# Reshaping a nanobody against a Rha family regulator

A leucine in one of the target's helices lay at a crossroads of the binding site, where the starting nanobody's CDR1, CDR3 and framework all met it. The target was a Rha family transcriptional regulator from Comamonadaceae, possibly just one domain of it. Every structure and binding effect described here was predicted, and none was measured.

Target sequence: MNAQATQIIRALGGSSAAARLFGIAVPSVTKWKKSGIPRPRMMFLELARPDLLVDIDINAATSKAEAPAVQDVAHA

Starting nanobody: QVQLVESGGRLVQTGGSLRLSCAASGDIRIFRTLGWFRQAPGKEREFVAAIDGTGDITYYADSVAGRFTISRDNAKNTVALQMNSLKPEDTAIYYCAANRRPSPTWVKRYWGQGTQVTVSS

Modelled complex:
Amino acid sequence: MNAQATQIIRALGGSSAAARLFGIAVPSVTKWKKSGIPRPRMMFLELARPDLLVDIDINAATSKAEAPAVQDVAHA
Amino acid sequence: QVQLVESGGRLVQTGGSLRLSCAASGDIRIFRTLGWFRQAPGKEREFVAAIDGTGDITYYADSVAGRFTISRDNAKNTVALQMNSLKPEDTAIYYCAANRRPSPTWVKRYWGQGTQVTVSS
């Protein structure tokens, strides 16, 4: 379980709200609660929602997982 | 404090290309993430693109993916947005943004003043 990523997702309004924000499936967001949020998605949040990252350990919230398929699909 | 100044916005025809530049008054290498947002008349500011401190990781909004390319030049202290295949829907004020992390638990975001891009049909 990734407590930092889970806190961010909760602040976004939960897994369904975050999934709508990123244009992805809910199970992908649910996976982030365990493995952390991918770096490109964190980069978006760093610029768009810095308010959610105050007192967050961003490195801990960011996944180490390699997800080439996510990088190959151009999404906001 | 670091200031961000955009340049390059102008009137272009549909299908045209344009390159925006964002210059930092201080050392751009202090930013972990830089990017571009835009705001069209009567709409909220929306995300366009982001690039990490190394230049290796990028992220694009769906509406611009495949047409826009973000890059950074640490030696010139700039970040750029190459915009190709422009559409009238791309008309907006474009803002440079950067975030800084002095510690693992602290994030600060900076905005530029904006540069107007107008795409005529």
């Amino acid at each position: 379980m990734n407590a930092q990523a889970t806190q961010i997702i909760r602040a976004l309004g939960g897994s369904s709200a975050a999934a709508r924000l990123f244009g992805i499936a809910v199970p992908s967001v649910t996976k982030w609660k365990k493995s952390g949020i991918p770096r490109p998605r964190m980069m978006f949040l760093e610029l768009a929602r810095p308010d959610l990252l105050v007192d967050i350990d961003i490195n801990a919230a960011t996944s180490k997982a390699e997800a080439p398929a996510v990088q190959d699909v151009a999404h906001a | 404090q670091v200031q961000l100044v955009e340049s390059g916005g102008r009137l272009v025809q549909t299908g045209g290309s344009l390159r925006l530049s964002c210059a930092a008054s201080g050392d751009i290498r202090i930013f972990r993430t830089l990017g571009w947002f835009r705001q069209a008349p009567g709409k909220e500011r929306e995300f366009v693109a982001a690039i990490d401190g190394t230049g290796d990781i990028t992220y694009y909004a769906d509406s611009v993916a495949g047409r826009f390319t973000i890059s950074r030049d640490n030696a010139k202290n700039t970040v750029a947005l190459q915009m190709n295949s422009l559409k009238p829907e791309d008309t907006a004020i474009y803002y440079c943004a950067a975030n800084r992390r002095p510690s693992p638990t602290w994030v600060k975001r900076y905005w530029g003043q904006g540069t107007q891009v107008t795409v005529s049909s």

Residues are numbered sequentially along each chain, without an antibody numbering scheme. All changes were made in the nanobody, and each variant was built on and compared with the template, the best design up to that point.

## CDR3 and the loops around the target's helices

The first variant changed N to L at position 99 and V to L at position 107, both in CDR3. N99 had rested against the target's E46, and V107 against its P50 and L53. The variant scored above the starting design and became the template. Both leucines kept those partners, while the nanobody's D52 lost touch with the target's M43. Larger nonpolar side chains may have filled this largely hydrophobic surface better, though neither change could be credited alone.

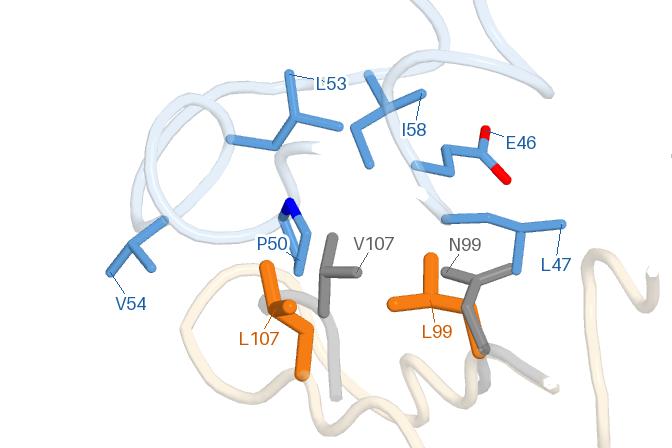
N to L at position 99 and V to L at position 107, with old side chains in gray, new ones in orange, and target residues including E46, P50 and L53 in blue. These views use one predicted model apiece and draw its polar contacts as dashes; the discussion ignores those that don't recur across predictions.

Next came P to K at position 104, where the CDR3 proline had no lasting contact with the target. This variant scored level with the template and was set aside. The lysine reached the target's D57, but a flexible charge in what was probably a wet, exposed spot seemed to add little.

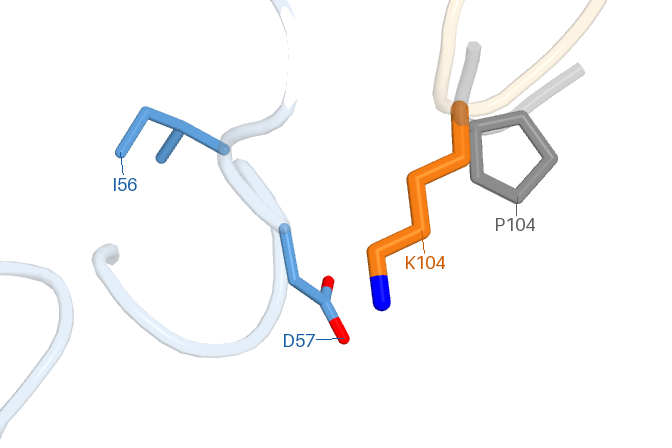
P to K at position 104, beside the target's I56 and D57.

P to K at position 104 returned together with T to S at position 33 in CDR1 and I to S at position 57 in CDR2. T33 had hydrogen-bonded to the target's E46 and leaned on M43 and L47, I57 had covered its R39, P40 and M43, and P104 had no steady partner. Scoring above the template, the combination replaced it. S33 kept the threonine's contacts, S57 held only M43, and K104 grazed the target's D55. The nanobody's D52 regained M43. Since the lysine alone had made no difference, the serines were the likelier cause, perhaps by letting the loops settle around M43.

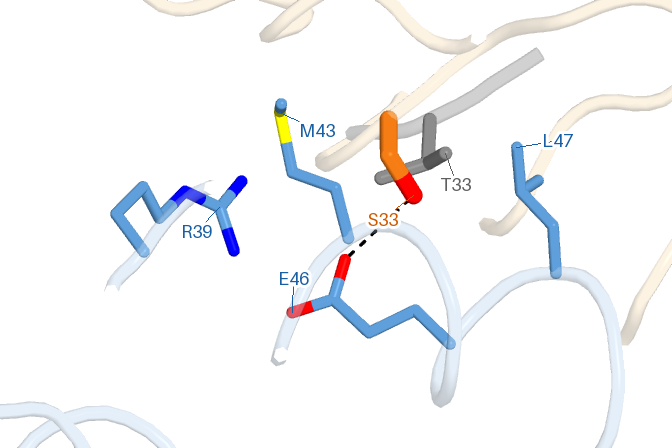
T to S at position 33, with the target's R39, M43, E46 and L47.

## CDR1, CDR3 and the surface around the target's L47

The change L to V at position 34 shortened a CDR1 residue that only brushed the target's L47. It scored below the template. The valine still brushed L47, but the nanobody's A50 lost the target's M43, and its R101 lost a hydrogen bond to the backbone of L53. Position 34 usually faces a nanobody's core, so the leucine probably supported the binding loops from within.

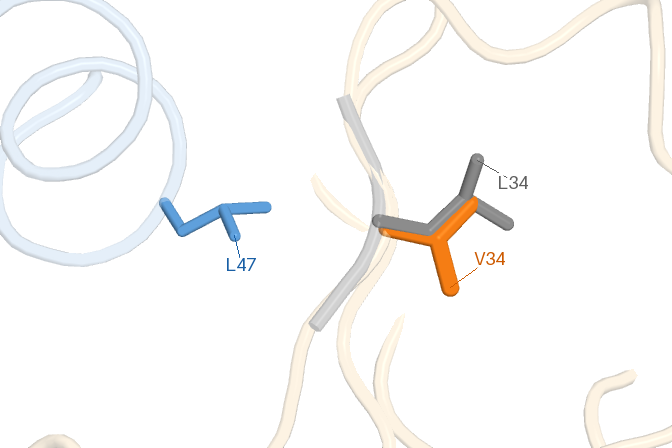
L to V at position 34, near the target's L47.

Another variant combined S to R at position 33, G to F at position 35 and R to Y at position 101. S33 had bonded to the target's E46 beside M43 and L47, G35 had skimmed L47, and R101 had lain on I58 while hydrogen-bonding to the backbone of L53 and I56. The result fell far below the template. No reliable binding arrangement emerged, so new contacts could not be read. Crowding where serine and glycine had been was plausible, as was the loss of the arginine's bonds.

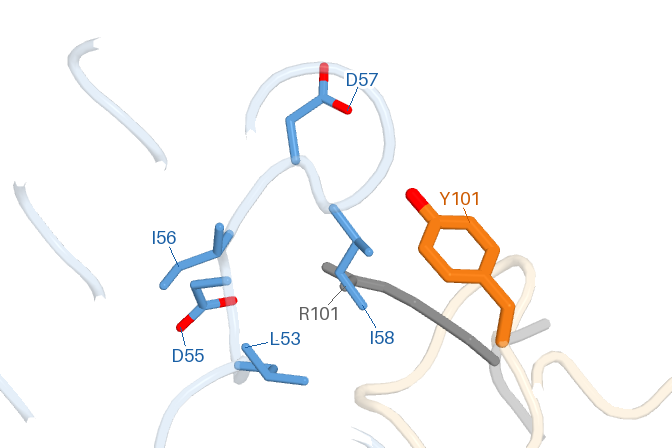
R to Y at position 101, with the variant laid onto the earlier design's pose near the target's L53, I56 and I58.

Within CDR3, L to A at position 99 was paired with P to L at position 102. L99 had touched the target's E46 and P50, whereas P102 had no regular partner. The pair scored about the same as the template and was not kept. A99 retained only E46, and L102 found nothing to hold. The nanobody's L107 traded the target's V54 for E46 and I58, and its T105 met D55, which may have compensated for the smaller side chain at 99.

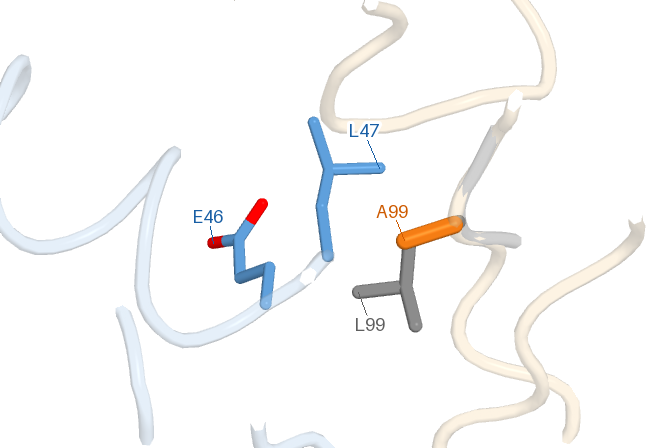
L to A at position 99, with the old binder laid onto the new pose beside the target's E46 and L47.

The changes L to W at position 34, G to D at position 35 and L to I at position 107 were then made together. L34 and G35 had lightly touched the target's L47, and L107 had nestled against its P50, L53 and V54. This variant scored far below the template, and its placement on the target was uncertain. A large ring in the core or an acid beside hydrophobic L47 could explain that, although the isoleucine could not be cleared.

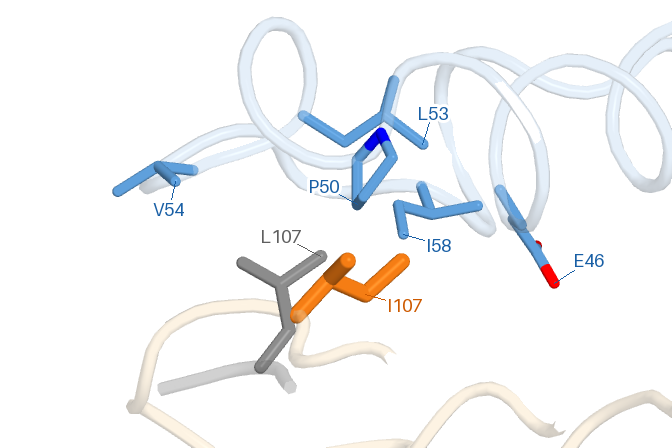
L to I at position 107, with the variant laid onto the earlier design's pose by the target's P50, L53 and V54.

L to V at position 34 was revisited alongside L to A at position 99. The former leucine had grazed the target's L47, and the latter had met its E46 and P50. Together they scored below the template. V34 stayed near L47, A99 kept only E46, and the nanobody's L107 again swapped V54 for E46 and I58. Its T105 gained a backbone bond to the target's D55, but its D52 lost a salt bridge to R39 and its R109 a bond to the A48 backbone. The valine was the likelier cause, having already lowered the score alone.

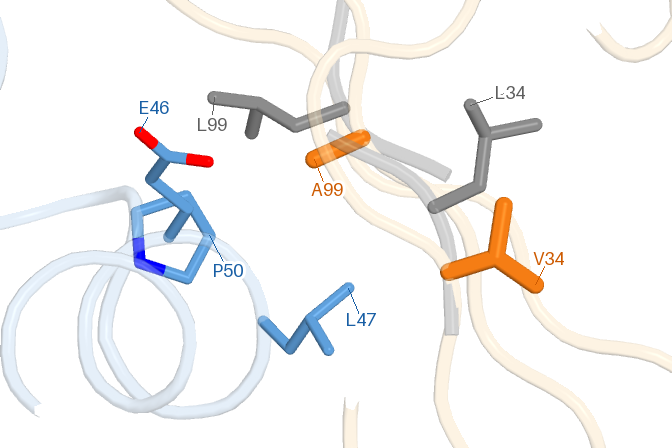
L to V at position 34 and L to A at position 99, with the target's E46, L47 and P50.

A further variant carried G to A at position 35, S to Y at position 57 and R to K at position 109. G35 had sat just within reach of the target's L47, and S57 against M43. R109 had lain along L47 and P50, hydrogen-bonding to the backbone of L47 and A48. The score landed far below the template's. A35 pressed on L47, Y57 moved to the target's R39, P40 and A69, and K109 kept only the L47 backbone bond. Despite some new contacts elsewhere, the nanobody's S33 lost E46 and its R32 lost I58 and N59. Added bulk may have displaced CDR1, and lysine lacks the broad guanidinium group that can span neighboring carbonyls.

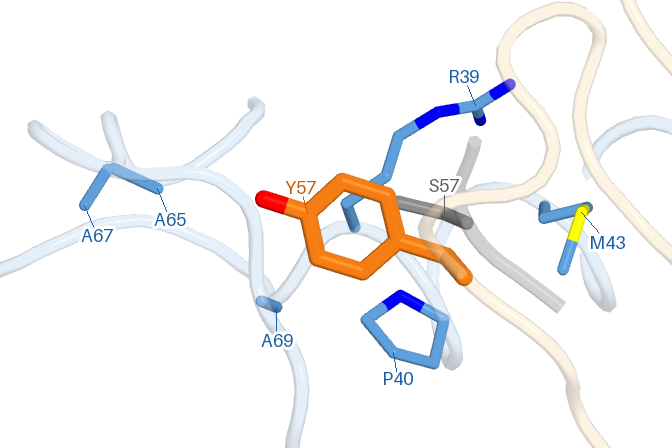
S to Y at position 57, with target residues including R39, P40, M43 and A69.

The change W to E at position 106 replaced a CDR3 tryptophan that had no persistent target contact. It scored above the template and was carried forward. The glutamate had no steady contact either. Nearby, the nanobody's L107 gained the target's I58, its R101 gave up I58 and bonded to the V54 backbone, and its R109 stopped leaning on L47. These contacts did not clearly explain the gain, though a polar residue may have favored a more suitable loop shape.

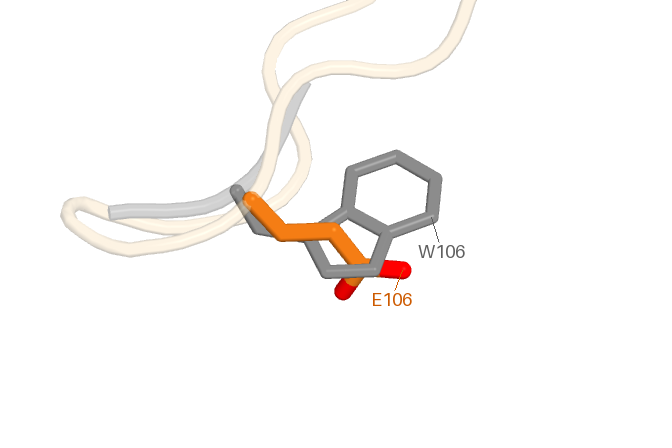
W to E at position 106, with no target residue close enough to be drawn.

With L to F at position 34, the leucine at the fringe of the target's L47 became an aromatic residue. The variant scored far below the template. F34 had just as little contact with L47, but the nanobody sat differently, and its R32 lost the target's R39 backbone-mediated bond, I58 and N59. As both smaller and larger replacements had suffered, leucine appeared to be the right size to support CDR1.

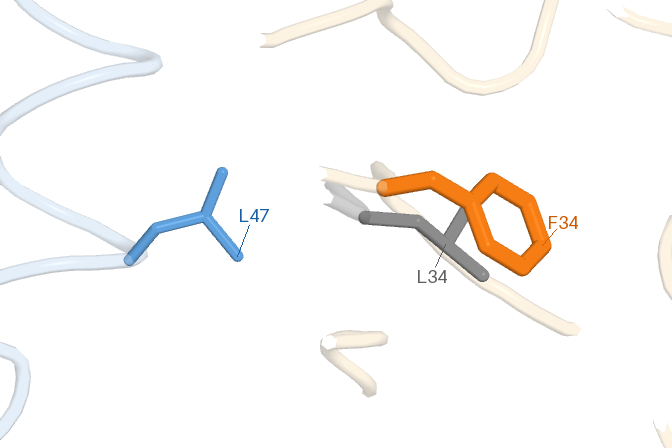
L to F at position 34, near the target's L47.

## CDR2 and its neighbors at the target's R39 to F44

One variant joined S to F at position 33, Y to W at position 59 and L to F at position 107. S33 had contacted the target's M43, E46 and L47. Y59 had lain across its P40, R41 and F44, with a hydrogen bond to R41, and L107 had covered P50, L53, V54 and I58. Far below the template was where this combination scored, and the model could not settle on a trustworthy complex. Enlarging all these well-engaged residues probably overfilled the interface, but no single one could be blamed.

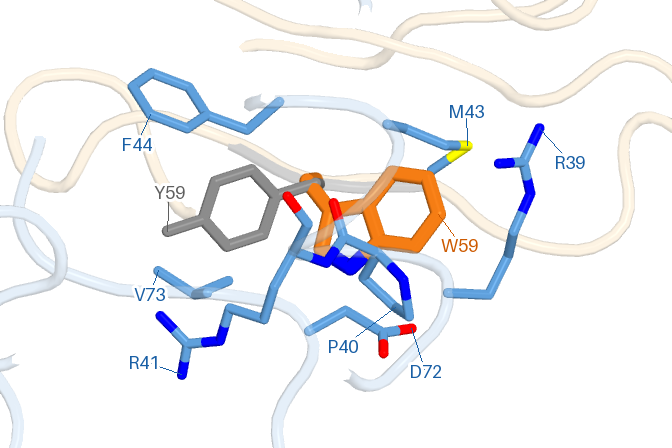
Y to W at position 59, with the variant laid onto the earlier design's pose at the target's P40, R41 and F44.

T to Y at position 58 altered a CDR2 residue that only skirted the target's P40 and M43. The score was essentially unchanged, and the template stayed. Y58 reached Q71 and D72 in the target's tail, while the nanobody's S57 picked up R39. That tail may have been too mobile to offer much.

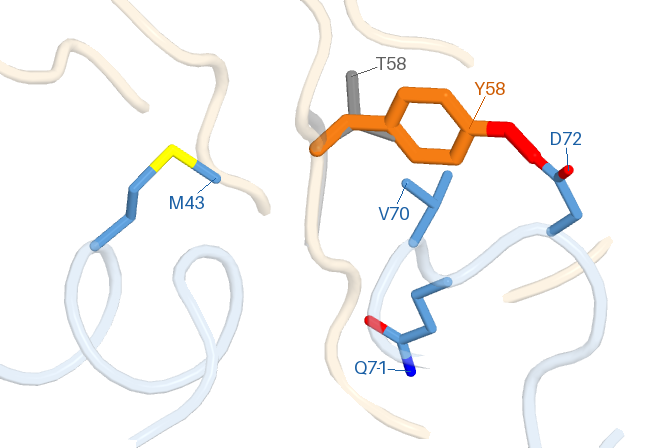
T to Y at position 58, with the target's M43, V70, Q71 and D72.

S to E at position 57 came with R to L at position 101. The serine had touched the target's M43, and the arginine had bonded to the backbone of its V54 and I56. This pair scored below the template. E57 spread over the target's R39, P40 and M43 without forming a salt bridge, and L101 rested on I58. The nanobody shifted, gaining CDR1 contacts while its L99 lost P50 and its L107 lost V54. A leucine side chain cannot donate hydrogen bonds, so CDR3 may have lost an anchor, though the glutamate could also have contributed.

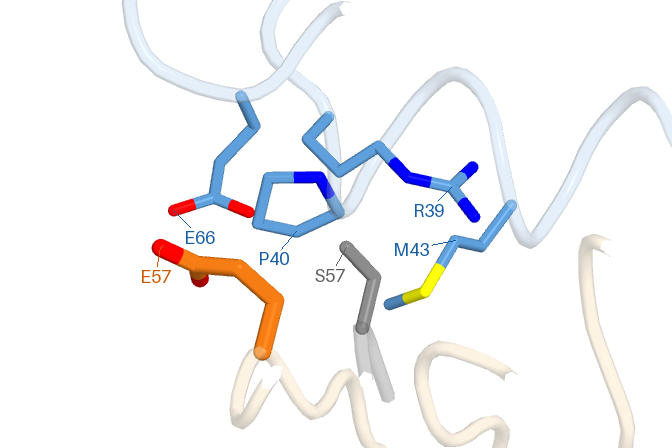
S to E at position 57, with the target's R39, P40, M43 and E66.

The neighboring changes T to M at position 58 and Y to S at position 59 followed. T58 had been marginal to the target's P40 and M43, while Y59 had covered P40, R41 and F44 and bonded to R41. Their score dropped far below the template's. M58 just grazed M43. S59 bonded to the P40 backbone and touched P40 and M43, but left R41 and F44. In CDR1, S33 lost the target's M43 and L47, and R32 lost its bond to R39. With position 58 having tolerated tyrosine, the missing ring at 59 was the likelier cause.

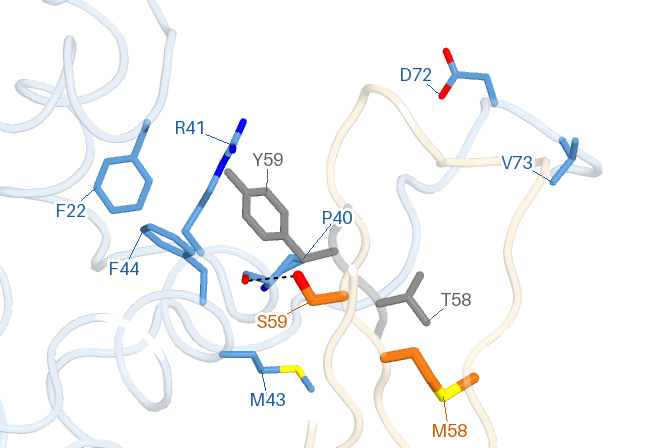
T to M at position 58 and Y to S at position 59, with target residues including P40, R41, M43 and F44.

Another set comprised S to T at position 33, S to T at position 57 and K to R at position 104. S33 had met the target's M43, E46 and L47, S57 had met M43, and K104 had brushed V54. The variant scored on a par with the template and was not adopted. T33 added a hydrogen bond to the target's R39, T57 added R39 and P40, and R104 still brushed V54. The chemistry was much the same, and the extra contacts brought no evident benefit.

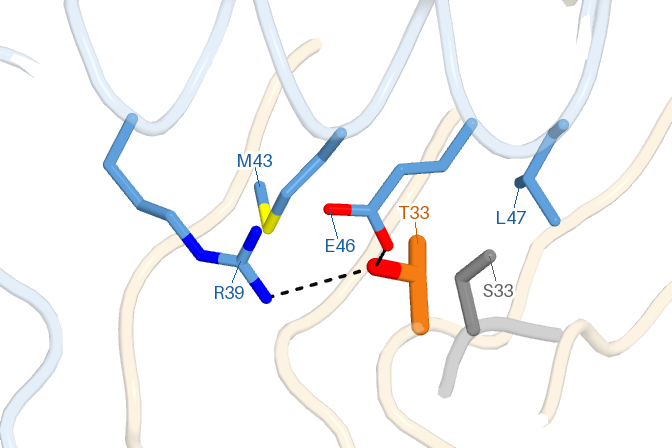
S to T at position 33, with the target's R39, M43, E46 and L47.

S to D at position 57 was combined with A to S at position 98 and R to L at position 101. S57 had rested on the target's M43, A98 had lightly touched L47, and R101 had held the V54 and I56 backbone. The combination scored below the template. D57 contacted the target's R39, P40 and M43, S98 remained at the edge of L47, and L101 only grazed I58. The nanobody's R109 regained L47, but its L99 again lost P50. The missing arginine bonds were a plausible cause, yet leucine at 101 had both times come with an acid at 57, so their effects could not be separated.

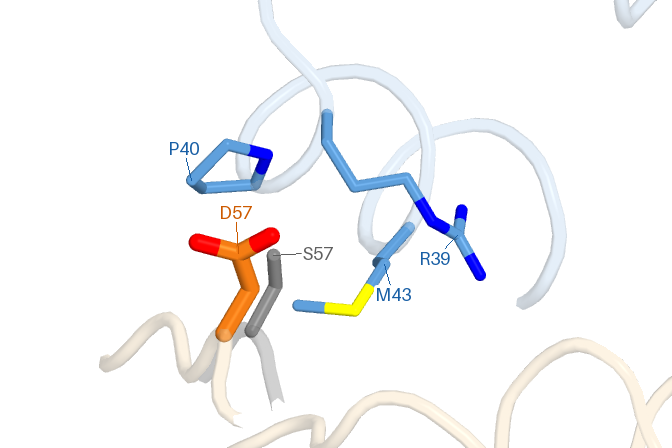
S to D at position 57, with the target's R39, P40 and M43.

L to V at position 34 was also paired with I to P at position 51. L34 had made only glancing contact with the target's L47, and I51 with its M43. The variant scored far below the template and yielded no dependable binding geometry. Valine alone had cost less on an earlier template, suggesting that proline added damage, perhaps by disrupting the strand that leads into CDR2.

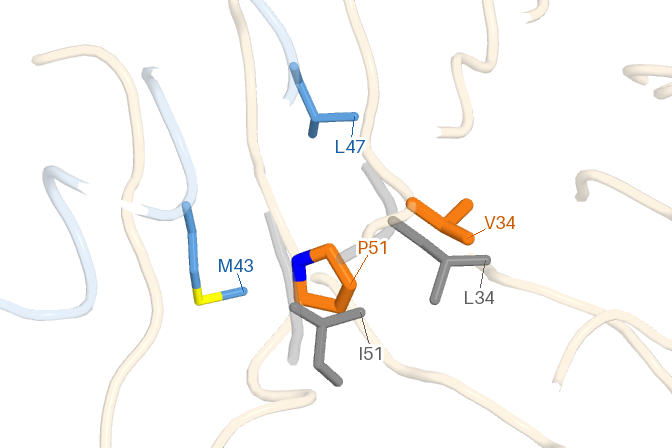
L to V at position 34 and I to P at position 51, with the target's M43 and L47.

## The whole interface

The best design was the template that arose from W to E at position 106. It also carried serines at 33 and 57, leucines at 99 and 107, and lysine at 104. It scored far above the starting nanobody, and its interface was predicted with confidence.

Final nanobody: QVQLVESGGRLVQTGGSLRLSCAASGDIRIFRSLGWFRQAPGKEREFVAAIDGTGDSTYYADSVAGRFTISRDNAKNTVALQMNSLKPEDTAIYYCAALRRPSKTELKRYWGQGTQVTVSS

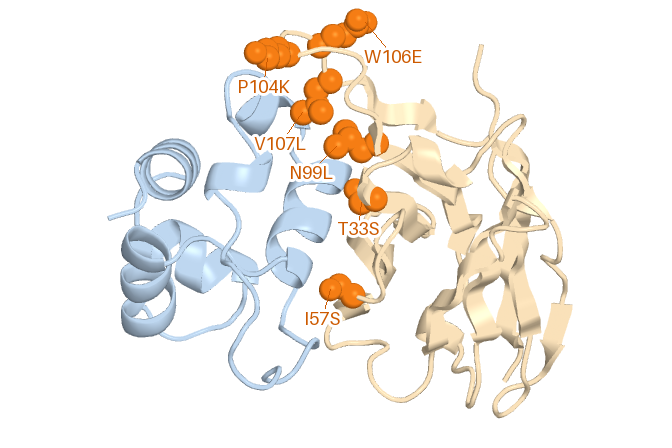
The final complex, with the target in pale blue, the nanobody in pale orange and the side chains that differ from the start as orange spheres.

The predictions favored a binder that covered the target's hydrophobic surface and secured its edges with polar bonds. The nanobody's Y59 supplied an aromatic ring over the target's P40, R41 and F44. Its framework F47 met F44, and its F37 met L47 and A48, though neither was varied. Leucine at 107 suited the target's P50, L53, V54 and I58, while position 99 appeared less demanding. Small hydroxyl side chains, serine or threonine, suited positions 33 and 57 beside the target's M43, with 33 also bonding to E46.

The favored designs kept arginines at 101 and 109, which bonded to the target's backbone at V54 and I56 and at L47 and A48, although neither was tested alone. The nanobody's R32 and D52 formed salt bridges with the target's E46 and R39, respectively. Away from direct contact, the predictions preferred leucine at 34 and glutamate over tryptophan at 106.

They argued against resizing position 34 and, less directly because the changes came in groups, against bulk at 33, any tested replacement of G35, proline at 51, tyrosine or acids at 57, and loss of the tyrosine at 59. Reaching for extra contacts from 58 or 104 alone brought no predicted gain in binding.